A loop tyrosine, next in sequence to a tryptophan, stands out at this site on a Nudix hydrolase domain-containing protein. The binder is an antibody Fv, with each chain numbered sequentially. Structures and binding effects are all computational predictions, with no experimental measurements behind them.

Target sequence: MRYRACSLCIIKRGESILLEQFPEEDGIITFRPVGGTIEYGEDSKSAVIREVKEEINIDIIEPKLIGIIEHIFPWYGEIGHEYDFIYEASFSRMDNYNKNEFEGIEGEKKFIAVWKNLDDFEENLQYKLVPDGLYEMLTSGQISDIKHINTKDLLAFKGA

Starting Fv: VH: QVQLVQSEAEVKKPGSSVKVSCKASGGSSYRVLSSWVRQAPGQGLEWMGGIIPMYGIINYAQKFQGRVTITADKSTSTAYMELSSLRSEDTAVYYCARESELAYFYPQHGLHYWGQGTLVTVSS VL: DIQMTQSPSSLSASVGDRVTITCRASQSIGTALNWYQQKPGKAPKLLIYAASTLKSGVPSRFSGSGSGTDFTLTISSLQPEDFATYYCQQSYKMPFTFGQGTKVEIK

Predicted structure:
Amino acid sequence: MRYRACSLCIIKRGESILLEQFPEEDGIITFRPVGGTIEYGEDSKSAVIREVKEEINIDIIEPKLIGIIEHIFPWYGEIGHEYDFIYEASFSRMDNYNKNEFEGIEGEKKFIAVWKNLDDFEENLQYKLVPDGLYEMLTSGQISDIKHINTKDLLAFKGA
Amino acid sequence: QVQLVQSEAEVKKPGSSVKVSCKASGGSSYRVLSSWVRQAPGQGLEWMGGIIPMYGIINYAQKFQGRVTITADKSTSTAYMELSSLRSEDTAVYYCARESELAYFYPQHGLHYWGQGTLVTVSS
Amino acid sequence: DIQMTQSPSSLSASVGDRVTITCRASQSIGTALNWYQQKPGKAPKLLIYAASTLKSGVPSRFSGSGSGTDFTLTISSLQPEDFATYYCQQSYKMPFTFGQGTKVEIK
Repeated sequence: MRYRACSLCIIKRGESILLEQFPEEDGIITFRPVGGTIEYGEDSKSAVIREVKEEINIDIIEPKLIGIIEHIFPWYGEIGHEYDFIYEASFSRMDNYNKNEFEGIEGEKKFIAVWKNLDDFEENLQYKLVPDGLYEMLTSGQISDIKHINTKDLLAFKGA
Repeated sequence: QVQLVQSEAEVKKPGSSVKVSCKASGGSSYRVLSSWVRQAPGQGLEWMGGIIPMYGIINYAQKFQGRVTITADKSTSTAYMELSSLRSEDTAVYYCARESELAYFYPQHGLHYWGQGTLVTVSS
Repeated sequence: DIQMTQSPSSLSASVGDRVTITCRASQSIGTALNWYQQKPGKAPKLLIYAASTLKSGVPSRFSGSGSGTDFTLTISSLQPEDFATYYCQQSYKMPFTFGQGTKVEIK
């Protein structure tokens, strides 16, 4: 697992985006867009459509790549390398925008996806948006080719 | 809330094998490391090995290499540790332990969740 | 494999004492160092991970510091419930390894 590619889907409702909510741990609640691993032989656009359908049983339309986050991090004595393809898309059915929560499944895990305003992450220190770099991408108004996030020197490799 | 429930205590003869189960509830074990740790009476903790099911990654401590087999069943959220060619020195409490789900994002998480332990007694 | 050496192996202390336990790794592990507390007959309990991050529900008298090879667990004012055995453990790379433990006893 030295290299991994994921597709993540940004779905907007007004000023809010749809996010998987992780259980609170150590005073922090972590959120991530719906999505997952790009499978071998699959392109990133096909992956985002498949993952949203698999996880929350929703069809999306007009997926548009808005950026890529390249993430380099320490991983069990090695360097992990991840490409997160960030897509923006719409629900195919407009009545899904009326739901305030979406039940989902990812492998064995049941989860809830909820709408969160990006301001919640600025105002509430217990909220964390992942992957790193996503908040800046969404709030800067800049579309960049690749956002580079490198934490290999800040965490487990510090002092090596 | 995450809970890890292990199989019951066992008494085994030298030369046999034991397989201890660890069933997880309340959270996902698929993307994070599940570990097995043992403790002989009056001794310290020994990491035996672990598995990250999503990646098919399995690692064993050198001391147990060749005698330990760790597996996971995704459909039942159950991990297994099997120790073969048992000796009296293998008498210990065997723990399963698991990282936080956040270890997927931040790999420097410790073993947040522990099973209750399974006593394995090896005697003739 | 990365060897973890704890010091001391045991210590005696009184309620209210400041207690310091050290842990040394045989190579740099960055901040991938965790501390556990274990009471007799019970599973270990995570106190601190990533060298200095206090797990939720752990009293603030516990703190951790260090990076690289040298790490410290500190109990600022020992309480009756803190008499236990403490273990460090590296999670920098597999195979993970524990220190030999430090038993903290009533003086």

That tyrosine, target Tyr76, meets both antibody chains, while heavy CDR-H3 reaches across target Arg4, Phe22, Glu25 and Val130. Each mutant is compared with the parent, the best design so far. Binder residues are marked heavy or light, and unmarked residues belong to the target.

The first mutant carries light K55Y in CDR-L2, where the lysine grazes target Asp26. It is expected to be a weaker binder. The tyrosine packs against Asp26, but the added contact may not repay the loss of a positive charge near an acidic loop. The edit is dropped.

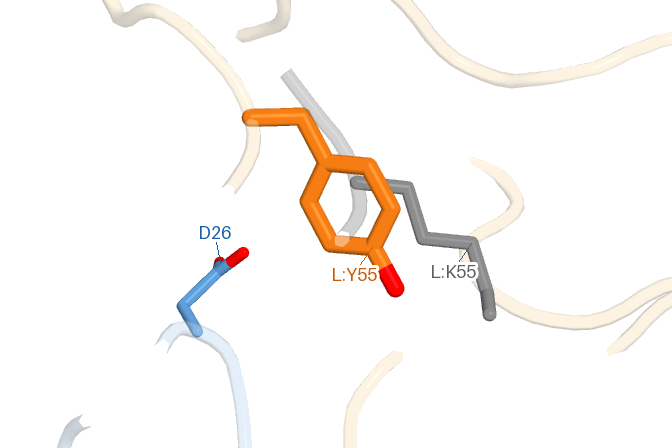
Light K55Y near target Asp26, with the old side chain gray, the new one orange and target residues blue. Each close-up shows one of several predicted models, with close polar atoms joined by dashes; only those that persist from model to model count as bonds in the text.

Heavy Y104L is paired with light L54Q. The CDR-H3 tyrosine packs and hydrogen-bonds with Arg4, and the CDR-L2 leucine only brushes Asp26. The pair is predicted to be neutral, so the parent stays. Heavy Leu104 finds no steady partner and light Gln54 remains marginal. New packing of heavy Pro107 on Phe73 may offset the loss at Arg4.

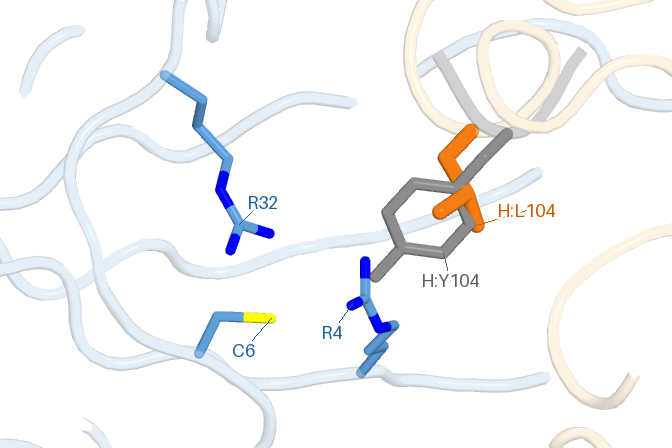
Heavy Y104L with target Arg4, Cys6 and Arg32.

Heavy Y106T replaces a CDR-H3 tyrosine resting on Lys128, while light L54I revisits the leucine near Asp26. Predicted affinity is about the same, and neither edit is kept. Both new side chains hardly reach those partners, suggesting that the Lys128 contact contributes little in this parent.

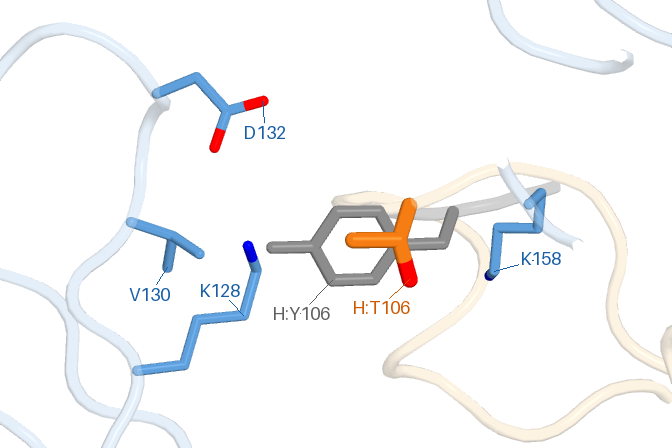
Heavy Y106T with target Lys128, Val130 and Asp132.

Heavy Y55F removes the hydroxyl from a CDR-H2 ring lying against Met1 and Trp75. This single edit is predicted to stabilize the complex greatly, and the mutant becomes the parent. The phenylalanine keeps Trp75 and trades Met1 for Arg2 and Arg4, while heavy Tyr104 gains packing and a backbone hydrogen bond with Arg2. The hydroxyl had no hydrogen bond to the target, so removing it plausibly lets the ring settle without burying an unpaired polar group.

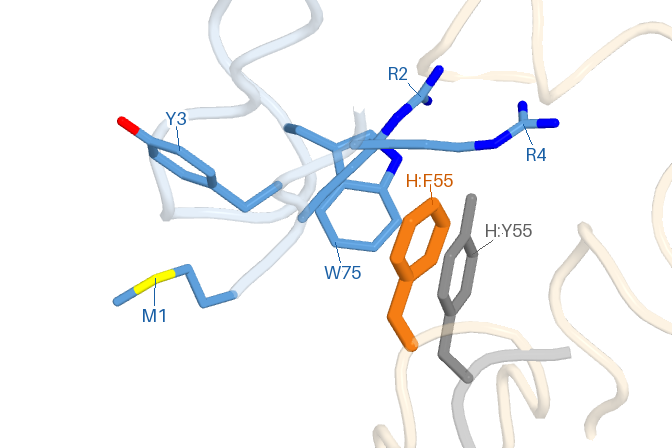
Heavy Y55F with target Met1, Arg2, Arg4 and Trp75.

In CDR-H1, heavy S28D and S29P replace a serine that skims Lys109 and another with no stable target contact. No appreciable change in affinity is predicted, and the parent stands. The aspartate packs on Lys109 without forming a salt bridge, and the proline stays clear of the target. Nearby Glu106 and Glu108 may cancel any benefit of the negative charge.

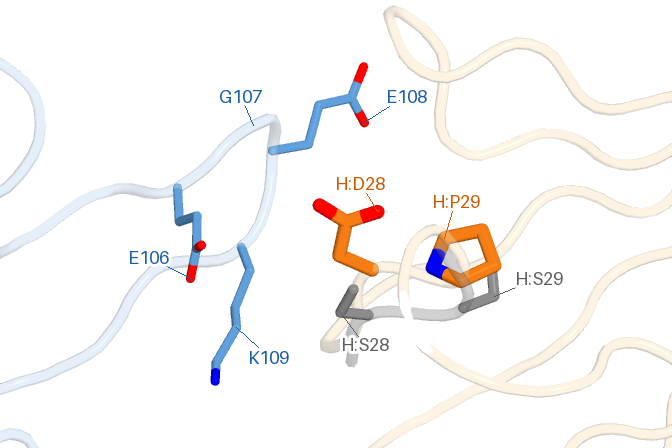
Heavy S28D and S29P beside target Glu106, Glu108 and Lys109.

Heavy F105L and Y106S remove adjacent CDR-H3 rings. The phenylalanine contacts Phe22, Arg32 and Val130, and in this parent the tyrosine hydrogen-bonds to Thr30 and lies against Val130 and Gly159. The combination is predicted to be strongly deleterious and is discarded. The leucine retains only Phe22, and the serine hydrogen-bonds to Lys128. Uncovering Val130 is a likely cost. Since threonine at heavy 106 was tolerated earlier, suspicion leans toward losing heavy Phe105, although that parent differed.

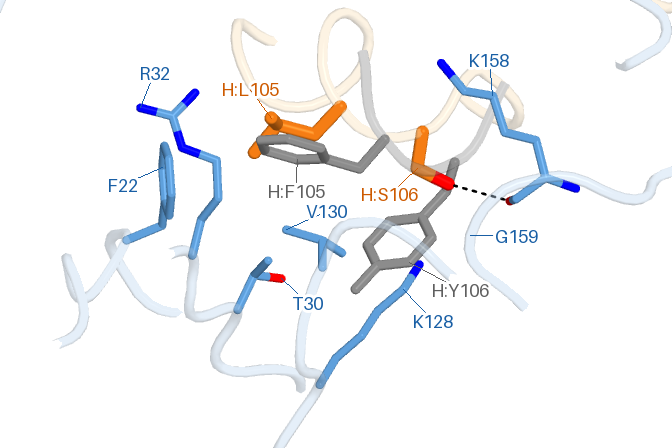
Heavy F105L and Y106S with target Phe22, Thr30, Arg32 and Val130.

Heavy H112F alters a CDR-H3 histidine that packs on Glu25 and hydrogen-bonds to Asp26. Predicted affinity is lower, so the histidine stays. Phenylalanine touches Asp26 but cannot hydrogen-bond to it, and heavy Leu102 loses Phe22 and Glu25. Although heavy Tyr106 gains contacts with Lys128 and Asp132, the acidic loop seems to prefer a polar partner here.

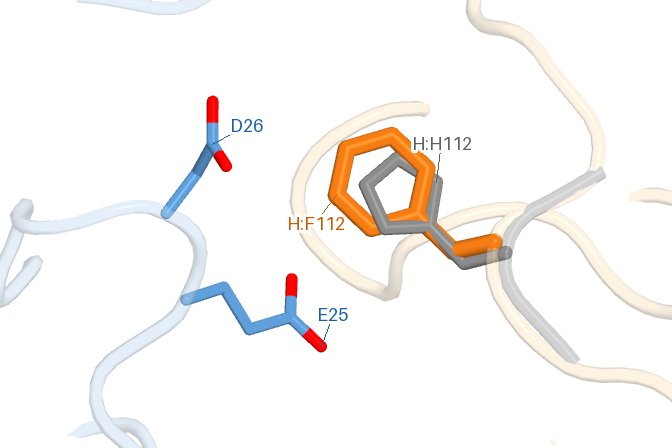
Heavy H112F beside target Glu25 and Asp26.

Heavy P107R comes with light T31N. The CDR-H3 proline sits against Phe73 and Trp75, and the CDR-L1 threonine just reaches Ala156. This mutant is expected to be a stronger binder, and both edits are carried forward. The arginine packs on Phe73, while the asparagine grazes Leu155. Heavy Leu33 and Glu99 gain contacts with Tyr76, including a backbone hydrogen bond from the leucine, as heavy Tyr104 gives up Arg2 and its hydrogen bond to Arg4. A closer grip on Tyr76 may explain the gain, which cannot be assigned to either edit alone.

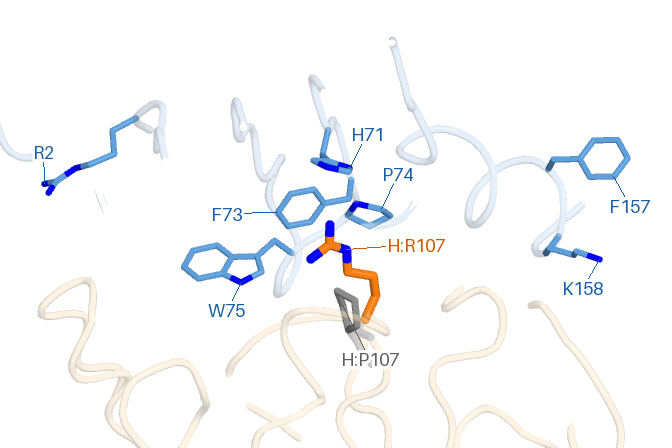
Heavy P107R with target Phe73, Pro74 and Trp75.

Heavy R107P exchanges the arginine on Phe73 for the original proline, alongside light G30S at a CDR-L1 glycine faintly touching Leu155 and Lys158. Together they are predicted to destabilize the complex, and neither is retained. The proline rests on Trp75 and the serine stays peripheral. Heavy Tyr104 regains its hydrogen bonds to Arg2 and Arg4, while heavy Leu33 and Glu99 lose some contact with Tyr76. This reversal supports a role for the arginine, though the serine could contribute.

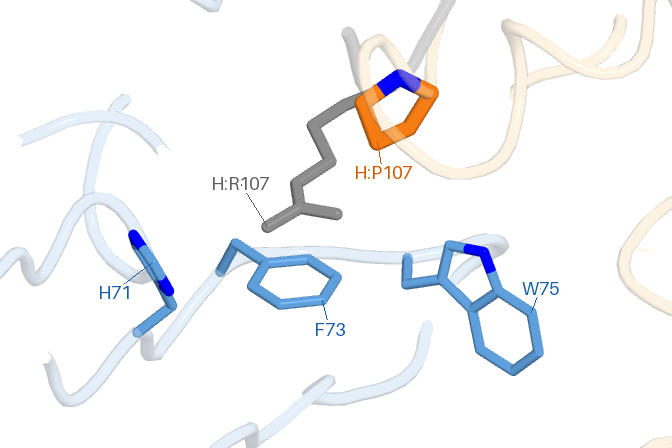
Heavy R107P with target His71, Phe73 and Trp75.

Heavy E101L and light S56G are tried together. The CDR-H3 glutamate packs on Phe22 and forms a salt bridge with Lys109, and the CDR-L2 serine meets Asp26 through packing and a backbone hydrogen bond. The pair is predicted to be beneficial and yields the new parent. The binding pose shifts: heavy Leu101 lies against Phe22, Pro23 and Glu25, with a backbone hydrogen bond to Glu25, and heavy Leu102 reaches Ile28. The glycine preserves the bond to Asp26. Nonpolar packing beside an acidic loop may outweigh the lost salt bridge, but the two edits are not separated.

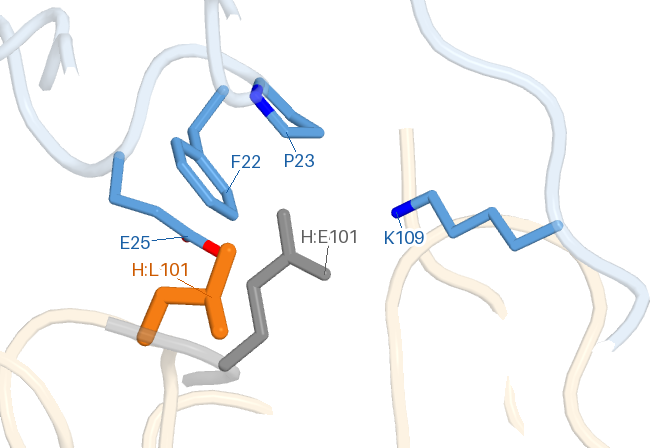
Heavy E101L with target Phe22, Pro23, Glu25 and Lys109.

Heavy I52M changes a CDR-H2 isoleucine on Tyr76, and heavy L101N replaces the leucine on Phe22, Pro23 and Glu25. A much weaker binder is expected, leaving the parent in place. The methionine touches both Trp75 and Tyr76. The asparagine keeps only the backbone bond to Glu25, and heavy Leu102 leaves Ile28. Lost nonpolar packing is a plausible cause, though the methionine may share responsibility.

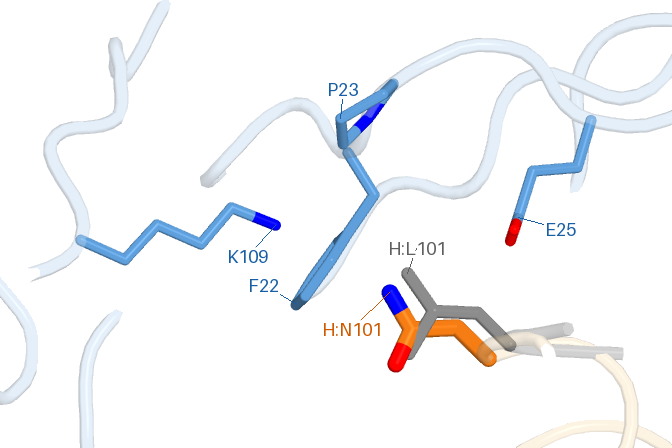
Heavy L101N with target Phe22, Pro23 and Glu25.

Heavy I52R and L101F replace the same two residues, which have the same contacts. Predicted affinity is far lower, and these edits are also dropped. The arginine reaches Trp75 and Tyr76. The phenylalanine preserves the leucine's packing partners but loses the backbone bond, and heavy Leu102 again parts from Ile28. Hydrophobicity alone may therefore be insufficient at heavy 101, or the loss of heavy Ile52 may drive both results.

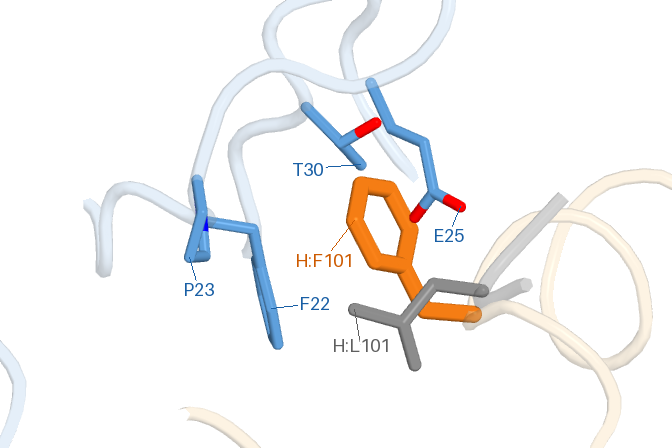
Heavy L101F with target Phe22, Pro23, Glu25 and Thr30.

Heavy L102K replaces the CDR-H3 leucine on Glu25 and Ile28. It is combined with light Y92V, at a CDR-L3 tyrosine that packs on Leu154 and shares a backbone hydrogen bond with Gly77. The mutant is predicted to be deleterious and is set aside. The lysine moves to Asp26 without forming a salt bridge, and the valine keeps the backbone bond but loses Leu154. Either loss of nonpolar contact could be responsible.

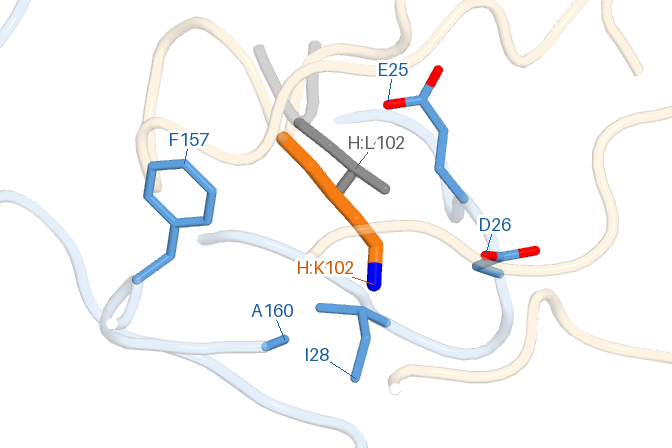
Heavy L102K with target Glu25, Asp26 and Ile28.

Light A32V and M94L change a CDR-L1 alanine at the fringe of Leu154 and a CDR-L3 methionine against Tyr76. The predicted effect is neutral, so the parent is unchanged. The valine makes no lasting contact, and the leucine still packs on Tyr76, apparently an adequate substitute, although heavy His109 loses its hydrogen bond there.

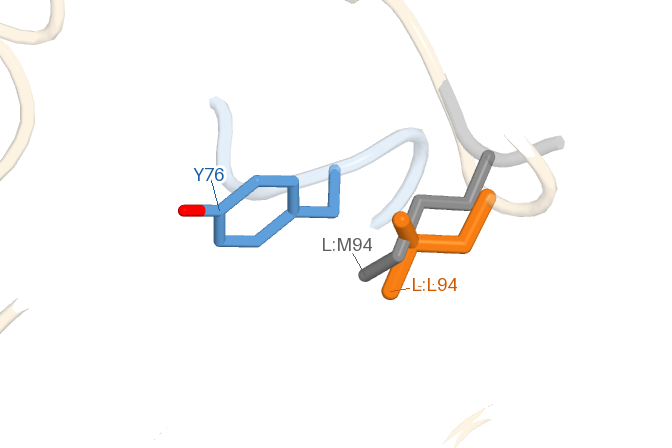
Light M94L against target Tyr76.

The best design carries heavy Y55F, E101L and P107R with light T31N and S56G. Its interface is modelled with confidence, and it is expected to be a much stronger binder than the starting Fv.

Final Fv: VH: QVQLVQSEAEVKKPGSSVKVSCKASGGSSYRVLSSWVRQAPGQGLEWMGGIIPMFGIINYAQKFQGRVTITADKSTSTAYMELSSLRSEDTAVYYCARESLLAYFYRQHGLHYWGQGTLVTVSS VL: DIQMTQSPSSLSASVGDRVTITCRASQSIGNALNWYQQKPGKAPKLLIYAASTLKGGVPSRFSGSGSGTDFTLTISSLQPEDFATYYCQQSYKMPFTFGQGTKVEIK

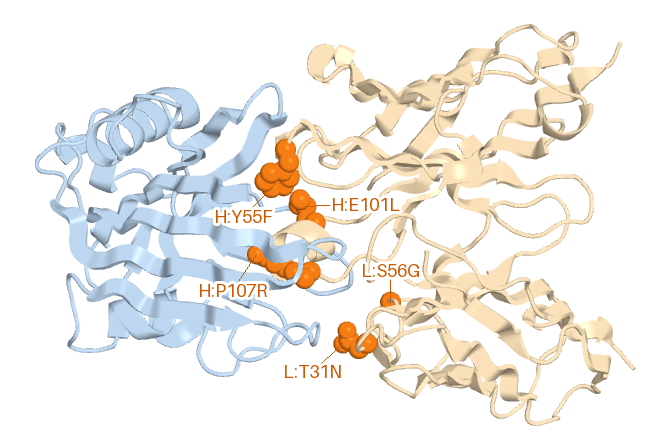
The final complex, with the target pale blue, the binder pale orange and side chains that differ from the start as orange spheres.

The predictions favor enclosing target Tyr76 with nonpolar side chains (heavy Leu33 and Ile52, light Met94 and Phe96) and hydrogen-bonding partners (heavy Glu99 and His109). The clearest single preference is phenylalanine over tyrosine at heavy 55, against Trp75 and Arg4. On evidence from paired edits, they also favor arginine at heavy 107 on Phe73, leucines at heavy 101 and 102 along the Phe22 to Ile28 stretch, and aromatic cover of Val130 from heavy 105 and 106. Around Glu25 and Asp26, heavy His112 and light Lys55 are preferred to the aromatic replacements tried.

The changes to avoid are shrinking both CDR-H3 rings over Val130, replacing heavy Ile52 and Leu101 together, and giving up nonpolar packing at Ile28 and Leu154. The edits tried at peripheral positions such as heavy 28 and 29 and light 32 and 54 bring no predicted gain.